# A minibinder on the strands of adenosylmethionine decarboxylase

The surface that this binder covered was a face of beta strands, rich in aromatic and other nonpolar side chains and bordered by loops and short helices. It belongs to adenosylmethionine decarboxylase from a Candidatus Woesearchaeota archaeon, and the binder was a helical minibinder of 74 residues. All structures and binding outcomes here were computed, and none was measured.

Target sequence: MEGSHLVGYIQVGKGVDLSSVGAVRSMGKSVCGEAGFRVVSEHHYKFSKPDGITFCFILAESHMVVHTWPEERKLFFDVFSCHRRINSKKMLLILSRNFGGSVKKAAGMRY

Starting binder: MEESVEEVMRMQLEAMAETVKRRPPSRDREAFLEILILTFRHQEDAAREHGLPPIAEAARELRETAEELLRRER

Folding the sequences together gives this model.
């Protein structure tokens, strides 16, 4: 059984709504679907002053957490899986495509 | 991409600290920290169950950091 952990930042395009819970949820669900993760539960918190969202997707054997900073057009992602090895190159492409941006910094590991 | 447990942990700590720094001491900061504690506890438990000690240890350290920050809010 192998696992992986991938964290990083995405610089997000102007048209992407990083302040809407529904928008962030939709983008996160799309990432999970493309990555083959099944979402078991969701938790989030919406901040104001400044605006931002922390969204946690609990997956059967994994998690994905997203933090947004709309004023900086920035998103932090944290993808962890105990049971499946995430191809980091593919995962980064899935993340950047679905969040409408480019990865500026990432770190990861396989275990 | 950087491949190291230390860099992964460092980036997680930076994101947590940056999020806390941007919010005044409040229930919002507490709610954020509670979500992180839940997340790191889930990771810690899953990693232990599946025999991944370095990952479980990293998750425990992150959870304890979030818990300490939460205590400072209270």
């Amino acid at each position: 059984m192998e696992g992986s952990h991938l964290v990083g930042y995405i610089q997000v395009g102007k048209g992407v709504d990083l302040s809407s819970v529904g928008a962030v949820r939709s983008m996160g669900k799309s990432v999970c679907g493309e990555a083959g993760f099944r979402v078991v539960s969701e938790h989030h918190y919406k901040f104001s002053k400044p605006d931002g969202i922390t969204f946690c997707f609990i997956l059967a054997e994994s998690h994905m957490v997203v933090h947004t900073w709309p004023e900086e057009r920035k998103l932090f992602f944290d993808v962890f899986s105990c049971h499946r090895r995430i191809n980091s190159k593919k995962m980064l492409l899935i993340l950047s495509r679905n969040f409408g941006g480019s990865v500026k910094k990432a770190a990861g590991m396989r275990y | 991409m950087e491949e190291s447990v230390e860099e992964v942990m460092r980036m997680q700590l930076e994101a947590m600290a940056e999020t806390v720094k941007r919010r005044p001491p409040s229930r919002d900061r507490e709610a954020f920290l509670e979500i992180l504690i839940l997340t790191f506890r889930h990771q810690e438990d899953a990693a232990r169950e599946h025999g991944l000690p370095p990952i479980a240890e990293a998750a425990r350290e992150l959870r304890e950091t979030a818990e300490e920050l939460l205590r400072r809010e209270r």

At each step a script made one or more swaps in the baseline, the best design up to that point. Swaps always refer to the binder.

## The strand face and its rim

Step 1 made p.Lys21Ser + p.Ile55Val, and predicted binding was essentially unchanged, so the baseline stayed. Binder position 21 had no lasting target contact with either residue. In the third helix, Val55 lay against the target's Phe80, Met109 and Tyr111 just as isoleucine had, suggesting that this patch could spare a methyl group.

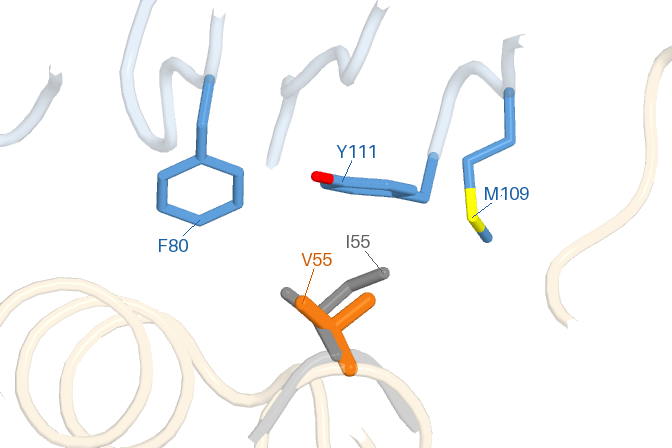
The p.Ile55Val swap beside target Phe80, Met109 and Tyr111, with the old side chain gray, the new one orange and target residues blue. These views use one predicted model apiece and draw its polar contacts as dashes; only those that persist from model to model count as bonds in the text.

Given p.Val8Leu + p.Glu14Ile + p.Glu18Asp in step 2, modelled binding dropped. In the first helix, Val8 had nestled against the target's His5, Val7, Ala107 and Gly108, while Glu14 grazed target Tyr9 and Glu18 lay on target Trp69. Leucine branches farther from the backbone than valine and may have fitted poorly, but the variant had no reliable placement in which to check that.

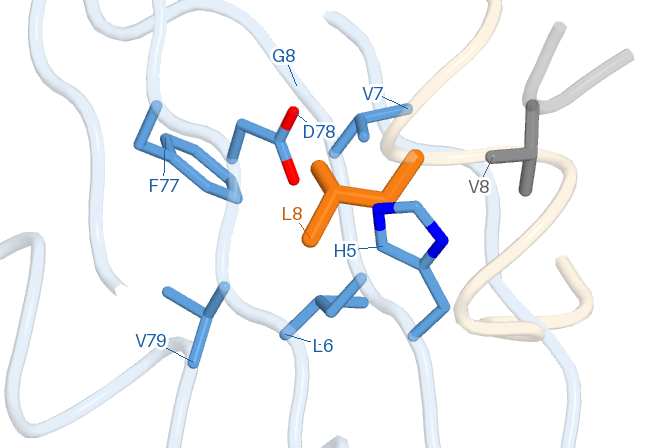
The p.Val8Leu swap, overlaid on the baseline pose, near target His5, Val7 and Gly8.

For p.Glu2Met + p.Leu38Ser + p.His50Leu, step 3, the computed interface was likely worse than the baseline's, and the binder's position became uncertain. Glu2 had hydrogen bonded to target Gly108 through its backbone, which methionine could also do. The likelier costs lay in the second helix, where Leu38 had covered the target's His43 and Ile58, and His50 had touched target Cys82.

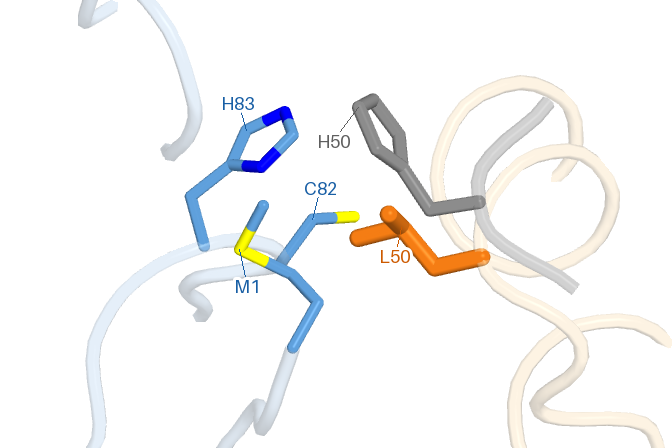
The p.His50Leu swap, overlaid on the baseline pose, near target Met1, Cys82 and His83.

In step 4, the p.Thr19Val + p.His50Asn variant seemingly had lower predicted affinity. Thr19 had only brushed target Trp69, and asparagine offered target Cys82 less surface than the histidine ring. No dependable complex emerged, but two setbacks involving binder His50 cast some suspicion on replacing it.

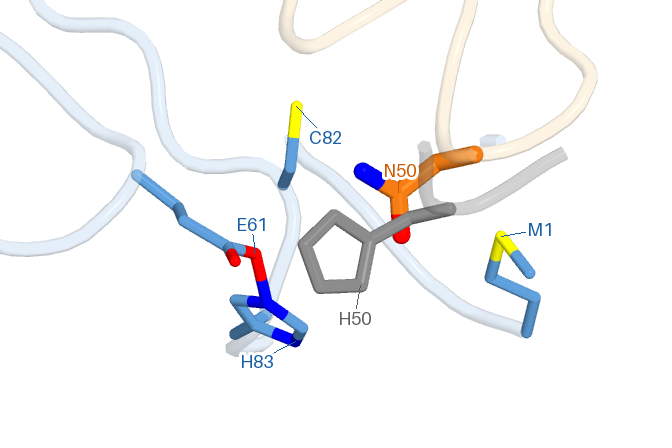
The p.His50Asn swap near target Met1, Glu61, Cys82 and His83.

The expected affinity of step 5's p.Glu7Asp + p.Ala15Glu variant decreased. Binder Glu7 had formed a salt bridge with target Lys105, and Ala15 had sat against target Phe76. The new arrangement was unresolved, but aspartate might have fallen short of the lysine, and glutamate would have pushed bulk and charge toward an aromatic ring.

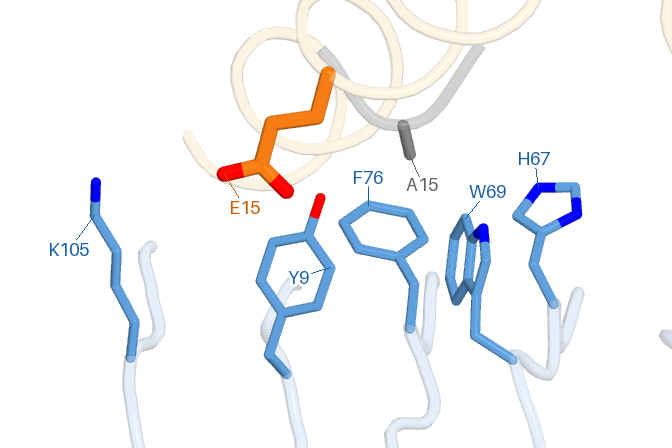
The p.Ala15Glu swap, overlaid on the baseline pose, near target Tyr9, His67, Trp69 and Phe76.

Step 6 brought p.Arg23Ile + p.Ala31Ser, and predicted binding deteriorated. Arg23, in the loop after the first helix, had rested on target Phe47, and Ala31 on target Tyr45. Isoleucine lacks arginine's reach, and serine is more polar and less helix-friendly than alanine. Either could have mattered, as the model settled on no clear binding mode.

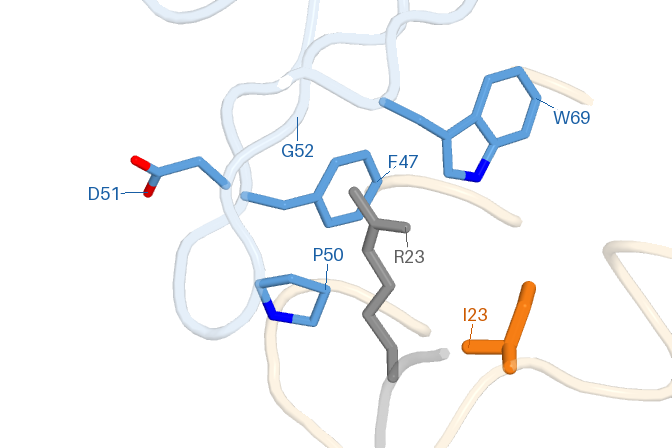
The p.Arg23Ile swap, overlaid on the baseline pose, near target Phe47, Pro50 and Trp69.

With p.Glu14Tyr + p.Ala15Leu in step 7, computed binding fell, again without a trustworthy pose. Both swaps added bulk, beside the target's Tyr9 and Phe76 respectively. Charged and nonpolar replacements for binder Ala15 had now both accompanied losses, which hinted at limited room. The starting design remained the baseline.

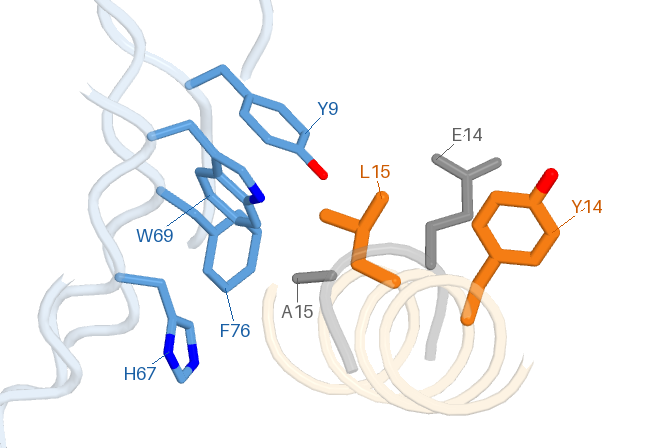
The p.Ala15Leu and p.Glu14Tyr swaps, overlaid on the baseline pose, near target Tyr9, Trp69 and Phe76.

## Around the target's His63, and the third helix

Step 8, p.Ser4Thr + p.Thr39Val, gave a predicted interface far better than the baseline's, and both swaps were carried forward. Val39 met the same target residues as threonine had, Cys56, His63 and Val65, but with a methyl in place of a hydroxyl. That plausibly avoided burying a polar group in a largely nonpolar site.

Thr4 traded serine's backbone hydrogen bond to target Gly108 for packing against Gly108 and Met109. Elsewhere, binder Arg23 gained a hydrogen bond to the backbone of target Pro50, while the binder's Met1 lost some of its packing. Neither swap was tested alone, so they shared the credit.

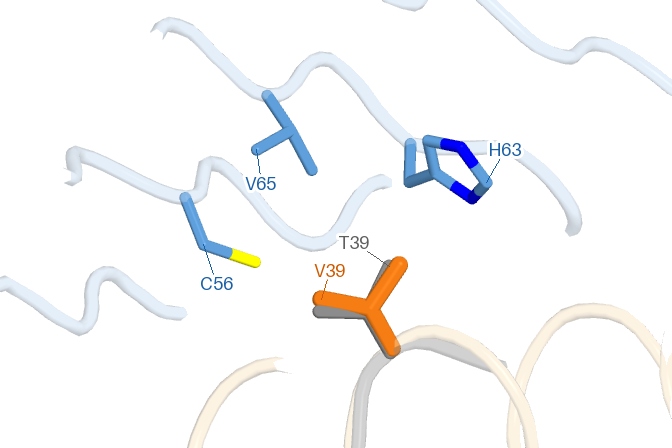
The p.Thr39Val swap among target Cys56, His63 and Val65.

For p.Glu14Asp + p.Gln43Glu + p.Ile55Asn, step 9, modelled affinity appeared far lower. In this baseline Glu14 formed a salt bridge with target Lys105, which Asp14 lost. Glu43 kept glutamine's place against the target's His63 and Phe80, but brought a charge there. Asn55 hydrogen bonded to target Tyr111 and let go of target Met109. The new bond may have been poor compensation for making a greasy patch more polar.

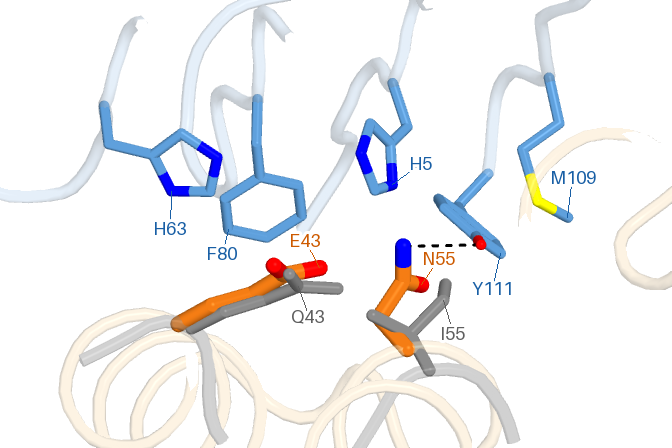
The p.Gln43Glu and p.Ile55Asn swaps near target His63, Phe80, Met109 and Tyr111.

In step 10, the p.Glu61Gln variant's predicted affinity increased, and it became the baseline. This lone swap removed a negative charge from the binder's third helix, but neither residue made a persistent contact with the target. The contacts did not explain the gain.

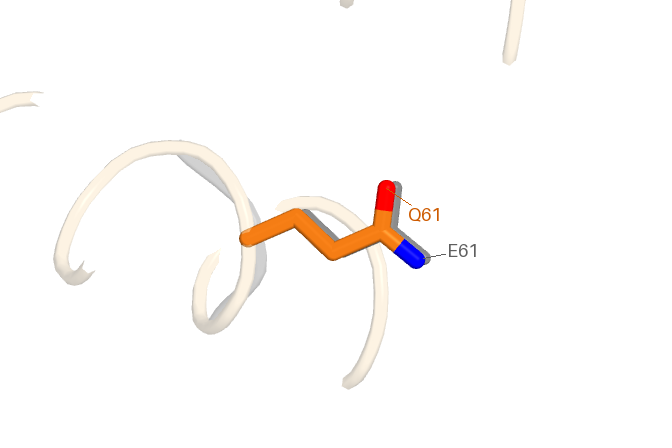
The binder's p.Glu61Gln swap, with no target residue close enough to be drawn.

## The patches at the target's Val7 and Tyr45

Step 11 introduced p.Val8His + p.Asp28Trp + p.Leu38Tyr, and predicted binding deteriorated sharply, leaving no credible placement. Val8 had fitted beside target Val7, and Leu38 against target His43 and Ile58. Asp28 had hydrogen bonded to target Tyr45 and touched target Phe47. Rings at all these positions may have crowded the interface, and tryptophan could not accept a hydrogen bond as aspartate could.

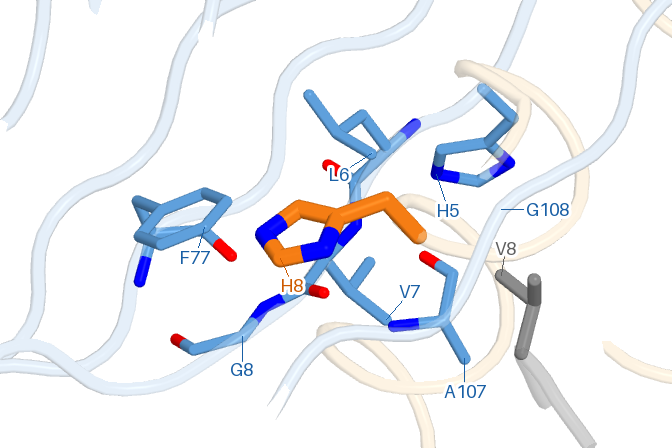
The p.Val8His swap, overlaid on the baseline pose, near target His5, Val7, Ala107 and Gly108.

Given p.Val8Thr + p.Asp28Met + p.Leu36Ser in step 12, modelled binding dropped steeply, and the pose was again uncertain. Threonine kept valine's shape but offered a hydroxyl to the mostly nonpolar site at target Val7. Methionine removed the carboxylate that had engaged target Tyr45. Leu36 had only skimmed target His67, though it might also have supported the binder's own fold.

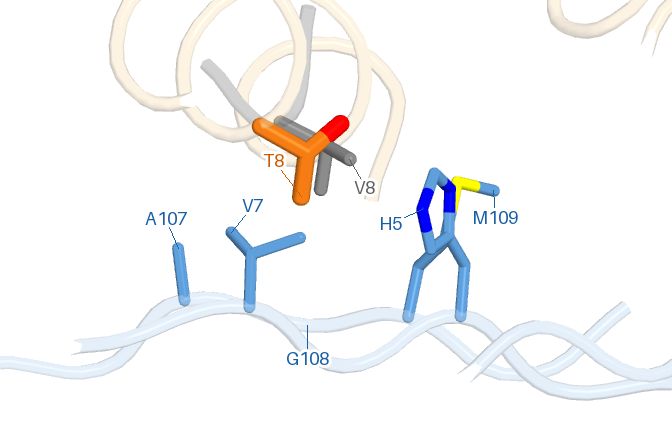
The p.Val8Thr swap near target His5, Val7, Ala107 and Met109.

For step 13, p.Glu3Asn + p.Val8Ile + p.Pro24Glu, the computed interface was likely better, and all the swaps entered the baseline. Glu3 had made no regular contact, whereas Asn3 touched target Ala107 and hydrogen bonded to the backbone of target Gly108. Binder position 24 stayed clear of the target.

Ile8 kept valine's target neighbours, His5, Val7 and Ala107 through Met109, while adding a carbon. Set beside leucine, histidine and threonine, it suggested a preference for a side chain that is both nonpolar and beta-branched, although each of those trials included other swaps.

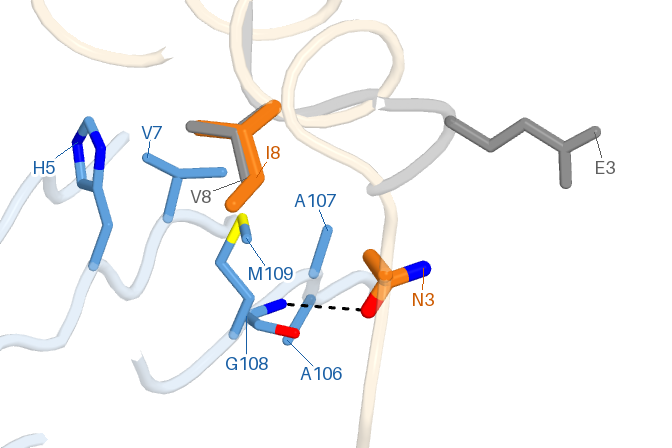
The p.Val8Ile and p.Glu3Asn swaps near target His5, Val7, Ala107 and Gly108.

## The edge around the target's Trp69

In step 14, the p.Glu18Asp + p.Ala47Glu variant seemingly had far lower predicted affinity. Asp18 looked well placed, staying on target Trp69 and exchanging a close approach to the like-charged target Glu72 for a salt bridge with target Lys74. Ala47 had been just within reach of target Cys82, but Glu47 pressed against target Phe80. A carboxylate beside that ring, or aspartate's weak helix propensity, may have outweighed the new ion pair.

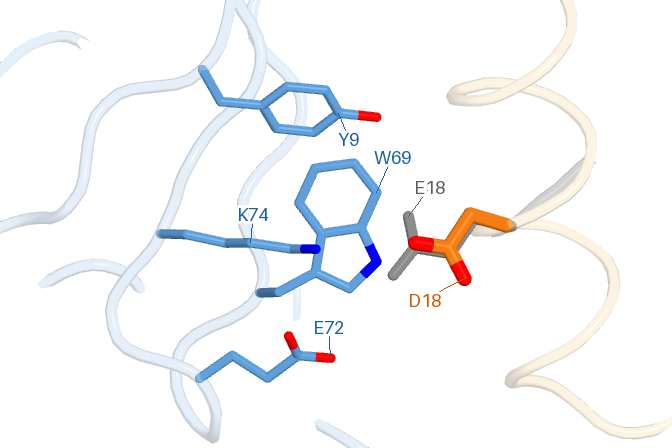
The p.Glu18Asp swap near target Trp69, Glu72 and Lys74.

The expected affinity of step 15's p.Met11Leu + p.Arg22Met variant was roughly maintained, and the baseline stood. Leu11 kept the target's Val7 and Lys105 but exchanged Tyr9 and Phe76 for Ala106 and Ala107. Met22 still lay on target Pro50 and Trp69, without arginine's salt bridges to Glu71 and Glu72 or its proximity to Lys74. Those bridges may have been worth little, or new backbone hydrogen bonds from the binder's adjoining loop may have compensated.

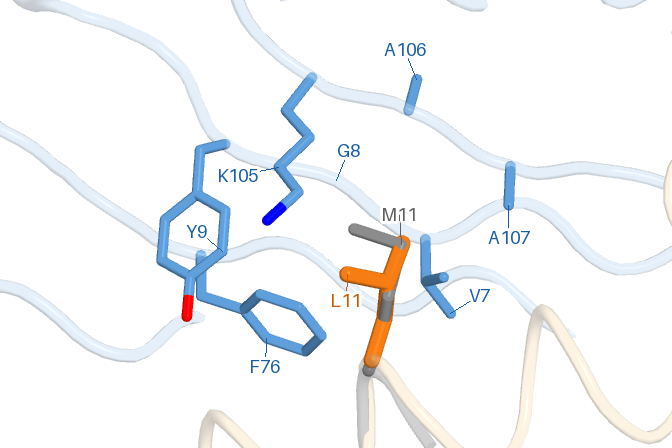
The p.Met11Leu swap near target Val7, Tyr9, Phe76 and Lys105.

Step 16 made p.Glu18Ala + p.Thr19Val, and predicted binding improved, so both were kept. Ala18 retained only a slight touch on target Trp69, but removed the negative charge near target Glu72. Thr19 had rested on target Phe47, and Val19 reached His67 and Trp69 as well, a ring-lined setting that should suit a nonpolar residue. Binder Leu36 also settled against target His67, while the salt bridge from binder Glu14 to target Lys105 disappeared.

The same valine had appeared in step 4, on an earlier baseline, which made p.His50Asn the likelier cause of that loss.

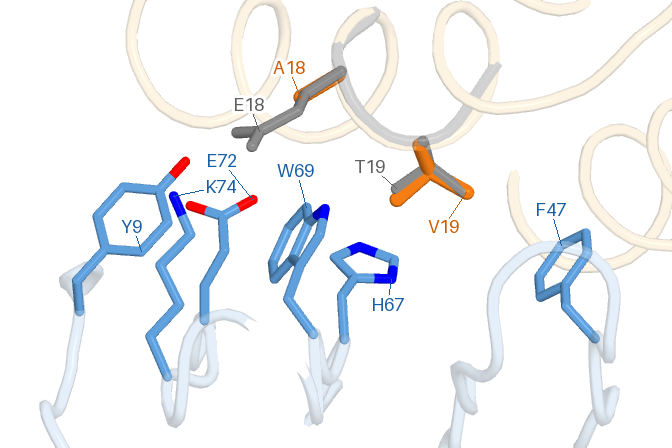
The p.Thr19Val and p.Glu18Ala swaps near target Phe47, His67, Trp69 and Glu72.

## The binder's amino terminus and second helix

With p.Met1Leu + p.Leu36Gln in step 17, computed binding fell heavily, and no convincing complex formed. The binder's Met1 had lain across the target's Leu6, Ser88 and Ala106 through Gly108, and Leu36 against target His67. Leucine kept the terminus nonpolar, whereas glutamine, like serine earlier, put a polar group at position 36.

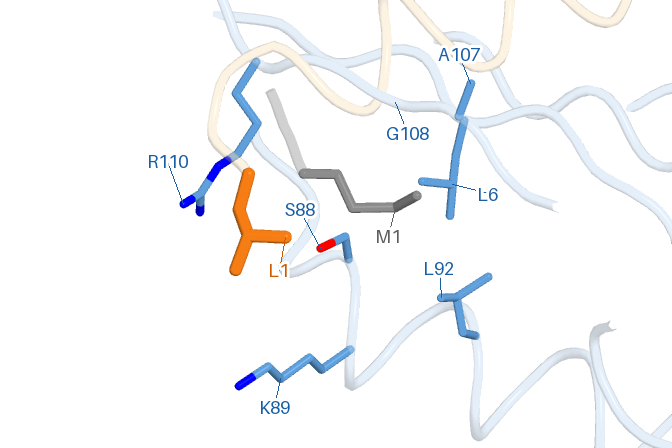
The p.Met1Leu swap, overlaid on the baseline pose, near target Leu6, Ser88 and Gly108.

For p.Ala46Ser + p.Ile55Val, step 18, the predicted interface was about equal to the baseline's, and neither swap was retained. Ser46 touched the target's Glu61 and Cys82 as alanine had, so this loop-side spot apparently tolerated a hydroxyl. Val55 kept target Phe80 and Tyr111, echoing step 1.

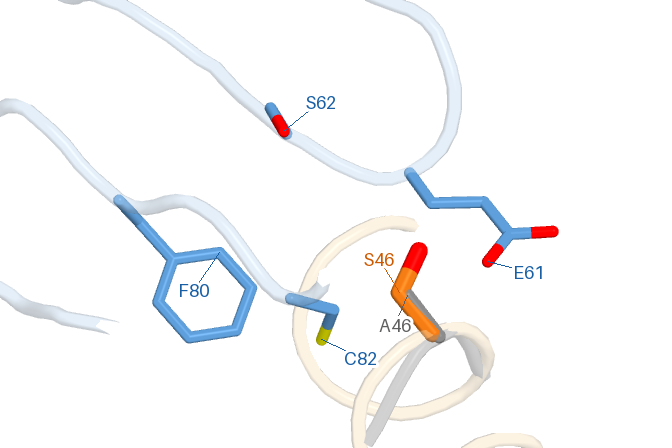
The p.Ala46Ser swap near target Glu61, Ser62, Phe80 and Cys82.

In step 19, the p.Met1Leu + p.Pro25Leu variant's modelled affinity seemed about the same, and the baseline held. Leu1 kept target Ala106 through Gly108 but lost Leu6 and Ser88, and binder position 25 remained away from the target. Since leucine was tolerated at the terminus here, p.Leu36Gln became the main suspect for step 17.

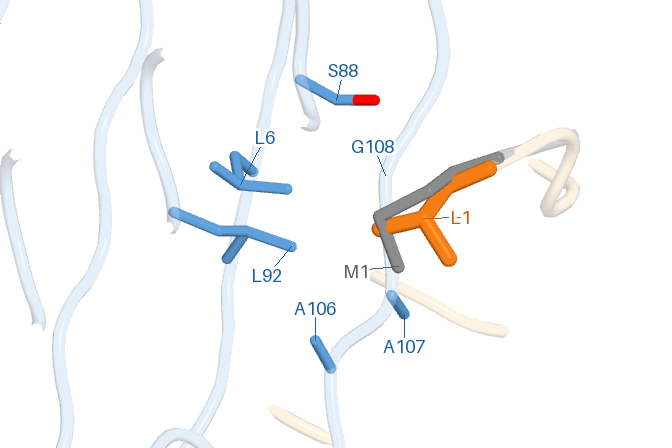
The p.Met1Leu swap near target Leu6, Ser88, Ala106 and Gly108.

## What the target wants from a binder

The best design came from step 16. It carried p.Glu3Asn + p.Ser4Thr + p.Val8Ile + p.Glu18Ala + p.Thr19Val + p.Pro24Glu + p.Thr39Val + p.Glu61Gln, had a confidently modelled interface, and was predicted to bind far better than the starting design.

Final binder: MENTVEEIMRMQLEAMAAVVKRREPSRDREAFLEILILVFRHQEDAAREHGLPPIAEAARQLRETAEELLRRER

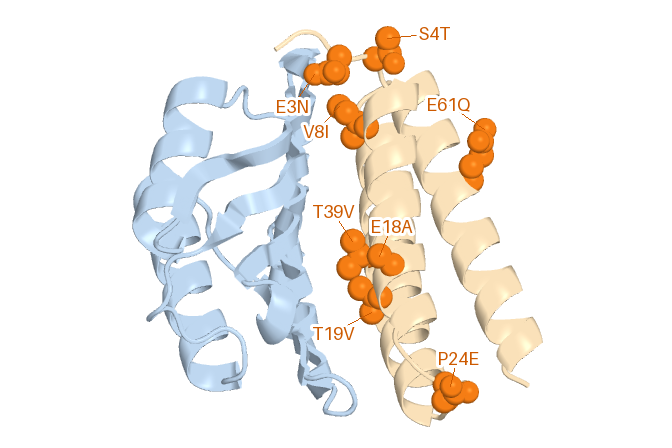
The whole final complex, with the target pale blue, the binder pale orange and side chains that differ from the start as orange spheres.

The predictions favored compact nonpolar side chains on the target's strands: binder Ile8 at target Val7, Val19 among target Phe47, His67 and Trp69, and Val39 at target Cys56, His63 and Val65. They also favored keeping the binder's small Ala15, its leucines at 36 and 38, and isoleucine or valine at 55. Binder Phe32 and Ile35 added packing but were never varied.

Among the binder's polar residues, the favored design had Asn3 bonding to the backbone of target Gly108, Arg23 and Asp28 beside target Phe47 and Tyr45, neutral Gln43 at target Phe80, and His50 at target Cys82. Binder positions 1, 11, 22 and 46 appeared more forgiving.

Since most swaps came in groups, these preferences remain inferences. The predictions argued against bulk at binder position 15, against rings or polar groups at 8, against polar replacements at 36 and 55, and against carboxylates near the target's Phe76, Phe80 or Glu72.